Designing a minibinder against a bacterial DNA-binding ferritin-like protein

The binder covers a largely helical surface of a bacterial DNA-binding ferritin-like protein, along with some adjoining loops. This surface mixes small and nonpolar residues with polar and charged ones.

Target sequence: MSKTKLTKAEAKEAEAALLRPLTTPTDLGEKASQDISGAMNAVLADIFAIYLKTKNFHWHMSGPHFRDYHLLLDEHADQLYAMTDPIAERIRKVGGITLRSIGQISKMQRIKDNDAEYVEPLDMLAELCEDNKQLAAEFRAAHQVCDKYGDISTASLIENWVDETERRVWFLFEACREAKTSGH

Starting binder, 72 residues: QTFDEALKELAEGGGEEITQDDNAILYSFSGQYKQQLERENPGASEEAISEEAEQFLESQREKLREYRRRQQ

Predicted complex (target, then binder):
Amino acid sequence: MSKTKLTKAEAKEAEAALLRPLTTPTDLGEKASQDISGAMNAVLADIFAIYLKTKNFHWHMSGPHFRDYHLLLDEHADQLYAMTDPIAERIRKVGGITLRSIGQISKMQRIKDNDAEYVEPLDMLAELCEDNKQLAAEFRAAHQVCDKYGDISTASLIENWVDETERRVWFLFEACREAKTSGH
Amino acid sequence: QTFDEALKELAEGGGEEITQDDNAILYSFSGQYKQQLERENPGASEEAISEEAEQFLESQREKLREYRRRQQ
Repeated sequence: MSKTKLTKAEAKEAEAALLRPLTTPTDLGEKASQDISGAMNAVLADIFAIYLKTKNFHWHMSGPHFRDYHLLLDEHADQLYAMTDPIAERIRKVGGITLRSIGQISKMQRIKDNDAEYVEPLDMLAELCEDNKQLAAEFRAAHQVCDKYGDISTASLIENWVDETERRVWFLFEACREAKTSGH
Repeated sequence: QTFDEALKELAEGGGEEITQDDNAILYSFSGQYKQQLERENPGASEEAISEEAEQFLESQREKLREYRRRQQ
């Protein structure tokens, strides 16, 4: 029995036909749709990873500043989660498909998980500070992709999300340095 | 794990055509490479680093296609 192999053109057409029910029409073009979706799906994966880590550190927070840090991380987790739906929907609006599983998140995320059974509270804050800095950088990279294709709506939303992300960095930095300088 | 090792693992999961899922993973690799460039080149401009990351992304797309061609 001979093996039938699809040509490059036939394989591309088969995928397009499969995904046609999800292919939102757009004036940006197919290349723009794919590149913007790729960049934004990677960002979305990072957001889910930081969200889970922020909740993990919120659940496992301990020590003399417990209330302050516990509540701060809960607020940060809410902000991270709130971005997921608008991002996923922009991906659909530009004609792409988005993340469907934890497995896809784990393959696409740049943020590193932390499975340690115990993390010192100041180490939690420092790690999340670095994670949010990385997220801001990844948002800026995705913004450049949006600019390249004239996706002004996604770019505009990213600008607001960068500001929110940098506010999380700021609060984490100050919380961490204040604890160190208070002589404890 | 090197980018080449990760790319070979990705190649095992699909056919020659780059899917939307593949593209998201390749953007993830590009972000990791950009971080590496920033660490190794602290004086480099953001523009230069971004240009290198974009070139890396395109090279990874072509390598992925090549690996999948060899598997078929």

All structures and outcomes here come from computation, not from experiment. Each variant is made from, and compared with, the best design so far, called the reference. Replacements are always in the binder.

1. Problem: What does Glu5Ser/Gln20Ser do to the starting design? Solution: The variant ranks lower. Gln20, in binder helix 2, lies against target Gly96 and Ile97 and hydrogen-bonds to the Ile97 backbone, whereas serine only grazes Ser37 and Ile97. Binder Thr19 and Asn23 also lose contacts, although Ala24 gains one with target Gly38. Position 5, in helix 1, has no lasting contact either way, so the shorter side chain at 20 is the likelier cause.

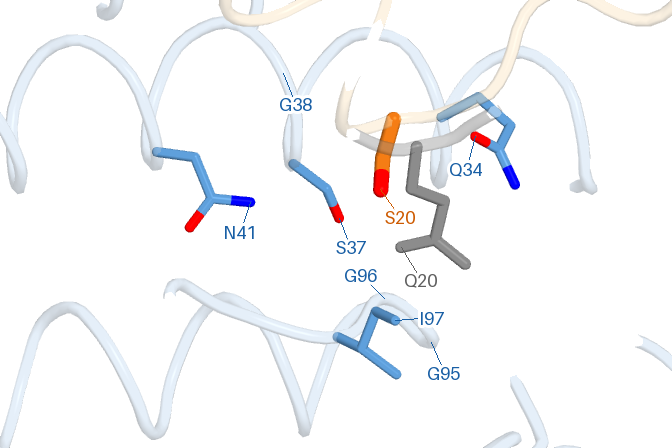
Gln20Ser near target Ser37, Gly96 and Ile97, with the old side chain gray, the new one orange and target residues blue. Each close-up shows one of several predicted models, with close polar atoms joined by dashes; some don't hold up in repeat predictions, and the text doesn't count them.

2. Problem: How does Gly31Tyr/Lys63Ile fare? Solution: It is predicted to diminish binding greatly. Gly31 in helix 2 just brushes target Arg110 and Glu138, while Lys63 in helix 3 has no regular partner on the target. The variant cannot be placed reliably, so its contacts are unknown, but a tyrosine ring may not fit where glycine sits.

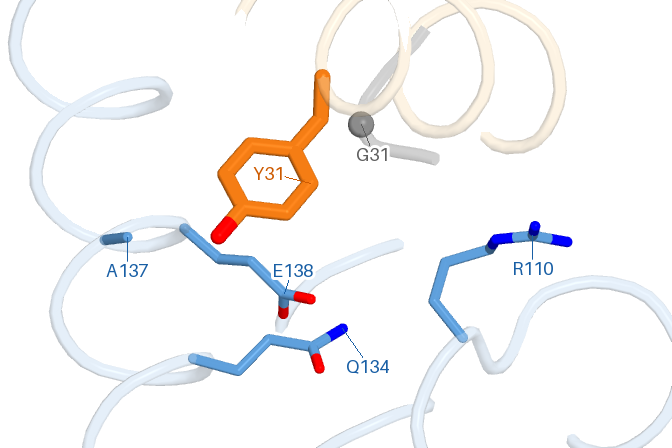
Gly31Tyr with target Arg110, Gln134 and Glu138.

3. Problem: What follows from Gln20Glu alone? Solution: The modelled interaction gets weaker, and the binder's position becomes uncertain. Glutamate is about the size of glutamine, but exchanges a neutral amide for a charged group that cannot donate a hydrogen bond. The target's Gly96 and Ile97 loop therefore seems to need the amide's chemistry as well as its reach.

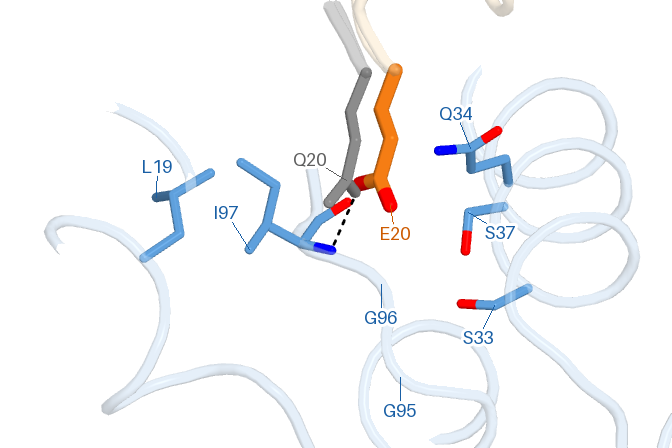
Gln20Glu beside target Ser37, Gly96 and Ile97.

4. Problem: What is the effect of Tyr27Leu/Ser28Ala, both in helix 2? Solution: This variant ranks far lower. In the reference, Tyr27 rests on target Asp35, Gly38 and Ala39, while Ser28 sits against target Met108 and hydrogen-bonds to its backbone. No dependable arrangement emerges for the variant. Losing the broad ring, the serine hydroxyl or both could be responsible.

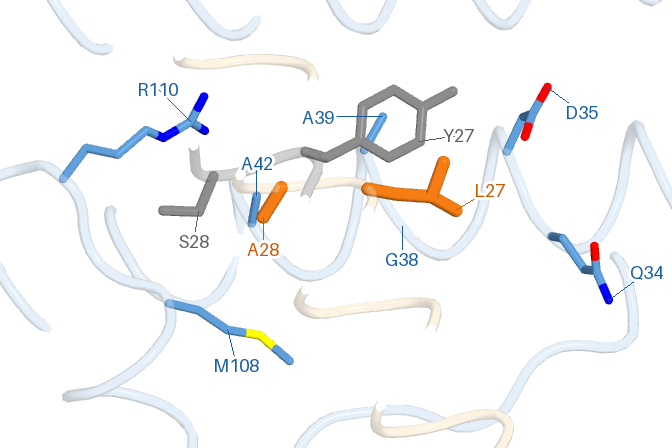
Tyr27Leu/Ser28Ala among target Asp35, Gly38, Ala39, Met108 and Arg110.

5. Problem: How does Lys8Leu/Gln20Ser compare with the reference? Solution: Predicted binding diminishes. Neither residue at position 8, in helix 1, engages the target consistently. Ser20 skims the surface around target Ser37 and Ile97 without glutamine's hydrogen bond. Binder Ala24 again gains target Gly38, but Thr19 and Gln32 lose their packing against target Glu15 and Arg110. Suspicion again falls on position 20.

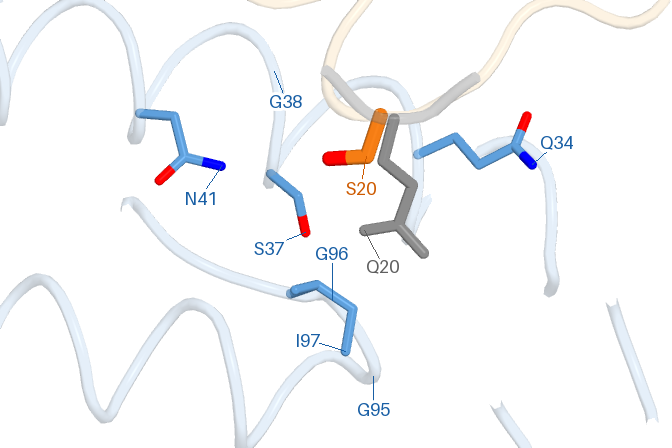
Gln20Ser with target Gln34, Ser37, Asn41 and Ile97.

6. Problem: What happens with Gln20Ser/Ile25Tyr? Solution: It ranks lower. In helix 2, Tyr25 keeps isoleucine's contact with target Met108 and also reaches Lys107. Ser20 makes a backbone hydrogen bond to target Gln34, but the hold on Gly96 and Ile97 is gone, as is binder Thr19's contact with target Glu15. The new contacts apparently do not make up for losing glutamine, though the tyrosine's own effect is unknown.

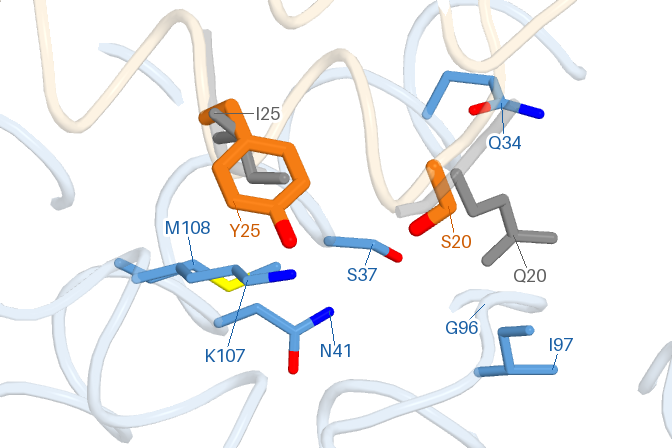
Gln20Ser/Ile25Tyr near target Gln34, Ile97, Lys107 and Met108.

7. Problem: What does Gln35Arg do in helix 2? Solution: It is predicted to boost binding and becomes the reference. Glutamine leans on target Gln134, whereas the longer, positive arginine forms a salt bridge with target Glu138. Binder Ser50 also gains a hydrogen bond to target Gln144. Either new interaction could contribute to the gain.

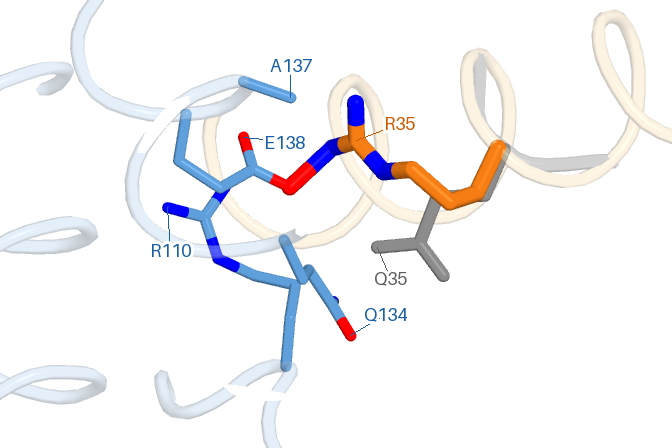
Gln35Arg beside target Gln134 and Glu138.

8. Problem: How does the design respond to Ala24Glu? Solution: The modelled interaction gets much weaker. Ala24, in helix 2, nestles against target Met108, and with glutamate the binder has no trustworthy placement. A larger, charged side chain probably suits neither the space nor the nonpolar neighbor.

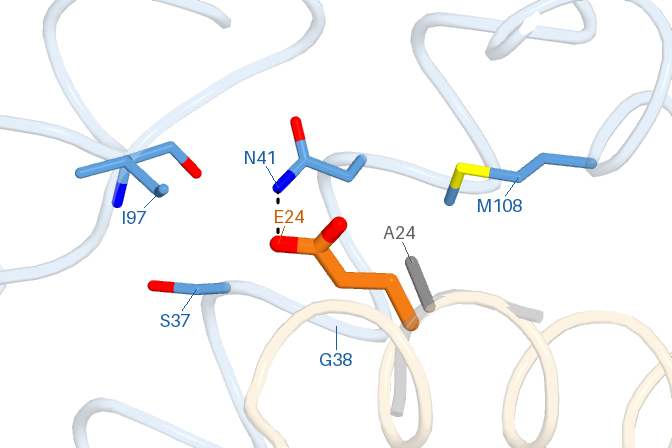
Ala24Glu among target Gly38, Ile97 and Met108.

9. Problem: Where does Asn23Glu/Ser50Glu rank? Solution: Far lower than the reference. Asn23 in helix 2 hydrogen-bonds to the backbone of target Gln34, while Glu23 instead brings a negative charge close to target Asp35. In helix 3, the hydrogen bond from Ser50 to target Gln144 gives way to a glancing contact. Repulsion and lost bonds are both plausible causes.

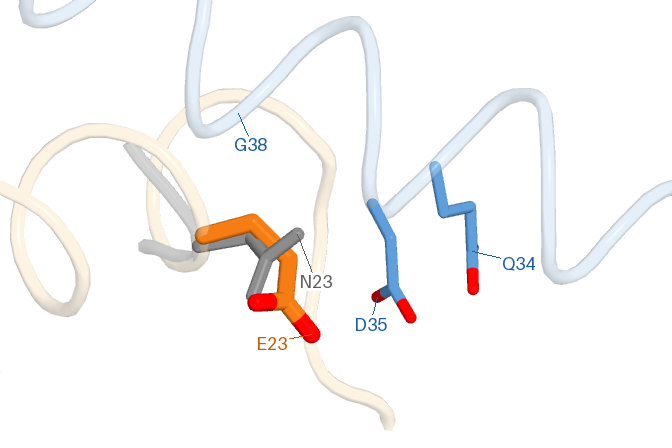
Asn23Glu with target Gln34, Asp35 and Gly38.

10. Problem: What comes of Glu54Gln in helix 3? Solution: This replacement is predicted to diminish binding. Glu54 forms a salt bridge with target Lys148, whereas glutamine keeps no stable contact. Because the side chains are similar in size, the negative charge is probably what matters.

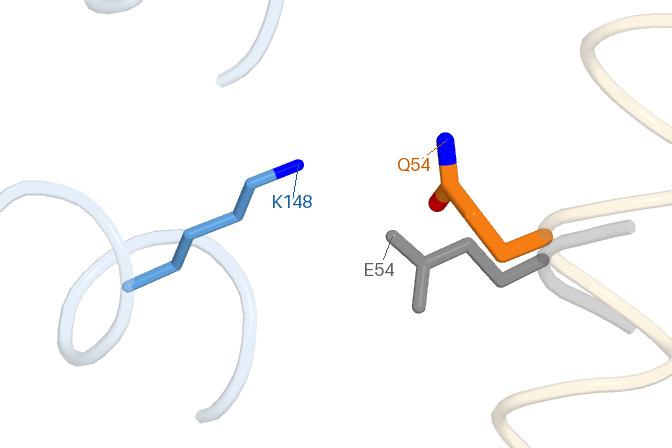
Glu54Gln and target Lys148.

11. Problem: How does Asn23Thr/Lys34Arg, in helix 2, fare? Solution: It ranks higher, and both replacements are carried forward. Where asparagine bonds to the backbone of target Gln34, Thr23 both hydrogen-bonds to that residue and packs against it. Binder Ile18 adds a backbone hydrogen bond to the same glutamine, and Ala24 settles against target Gly38. Binder Arg35 exchanges its salt bridge for packing against target Gln134. Binder position 34 stays marginal, near target Ala141, so threonine is the likelier contributor, though it is not tested alone.

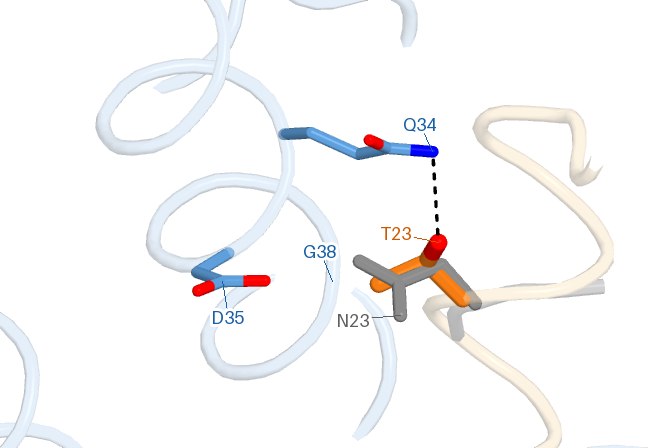
Asn23Thr beside target Gln34, Asp35 and Gly38.

12. Problem: What is the result of Phe29Trp/Gln32Asp, also in helix 2? Solution: The modelled interaction gets stronger, making this the reference. Position 29 has no persistent target contact before or after, and position 32 only grazes target Arg110 in both forms. Binder Ser28 gains a backbone hydrogen bond to Arg110. Aspartate might attract that arginine, but the replaced residues' contacts do not explain the result.

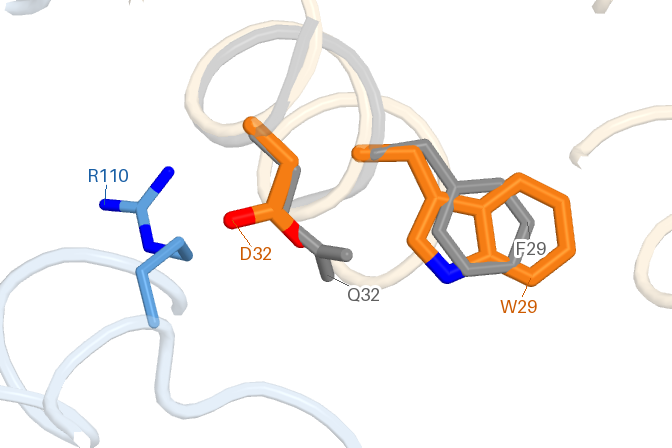
Phe29Trp/Gln32Asp with target Arg110.

13. Problem: What does Gly31His do? Solution: Predicted binding diminishes sharply. Glycine lies at the edge of contact with target Arg110 and Glu138, and the histidine variant yields no reliable complex. As with tyrosine earlier, a ring here may hold helix 2 away from the target.

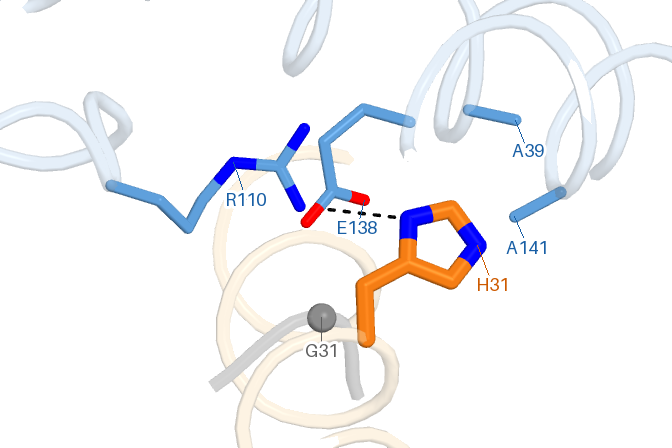
Gly31His near target Arg110, Glu138 and Ala141.

14. Problem: How does Ser28Tyr/Arg61Lys compare? Solution: The pair ranks much lower. Ser28 hydrogen-bonds with target Met108 and Arg110, and Arg61 in helix 3 forms a salt bridge with target Asp35 despite lying near the positive Lys31. The variant's placement is uncertain. Tyrosine may crowd the target loop, or lysine may pair less well with the aspartate, and the effects cannot be separated.

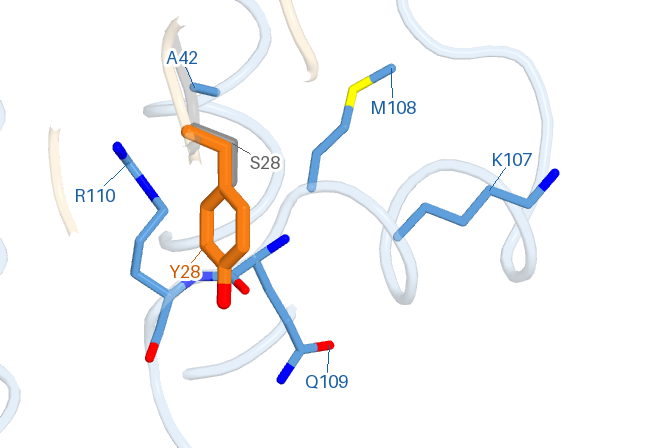
Ser28Tyr, laid onto the earlier design's pose, with target Met108, Gln109 and Arg110.

15. Problem: What happens with Tyr27Gly? Solution: The modelled interaction becomes far weaker. Tyr27 spans target Asp35, Gly38, Ala39 and Val145, and makes a backbone hydrogen bond to Arg110. With glycine, no convincing bound arrangement is found, presumably because the ring's broad packing surface is gone.

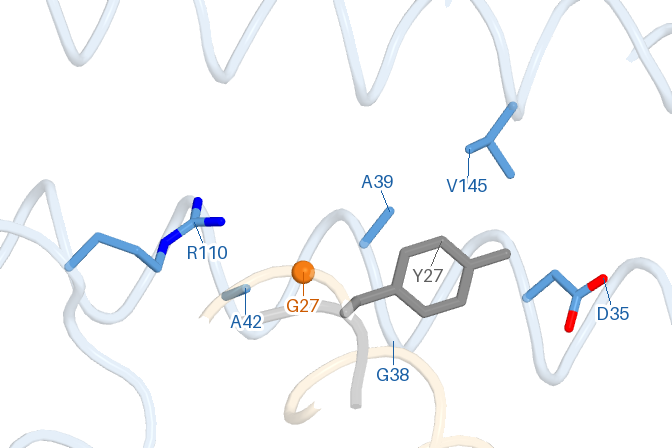
Tyr27Gly among target Asp35, Gly38, Ala39 and Val145.

The best design is variant 12, which carries Asn23Thr/Phe29Trp/Gln32Asp/Lys34Arg/Gln35Arg. It ranks far higher than the start, and its interface is predicted with confidence.

Final sequence: QTFDEALKELAEGGGEEITQDDTAILYSWSGDYRRQLERENPGASEEAISEEAEQFLESQREKLREYRRRQQ

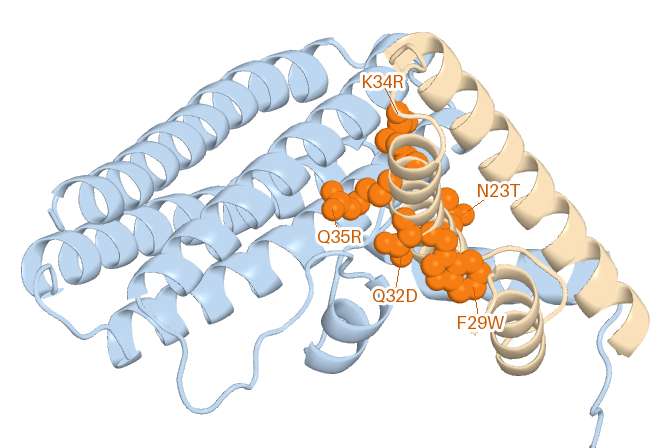
The whole final complex, with the target pale blue, the binder pale orange and side chains that differ from the start as orange spheres.

The predictions favor a binder whose helix 2 carries most of the interface. They prefer glutamine at 20 for the target's Ile97 backbone, a small residue at 24 against target Met108, and tyrosine at 27 across target Gly38 and Ala39. Glycine is favored at 31, and probably serine at 28 and threonine at 23, although these last two are changed only in pairs. Binder Asp21, paired with target Arg100, and Ile25, against Met108, also remain in the final interface.

Around this core, the predictions favor arginine at 35, near target Gln134 and Glu138, and a negative charge at 54 for target Lys148. Trp29 and Asp32 help as a pair, for unclear reasons. The changes to avoid, by these predictions, are rings at 31 and probably 28, removal of the ring at 27, glutamate at 20 or 24, and most likely serine at 20 or an acid at 23 beside target Asp35.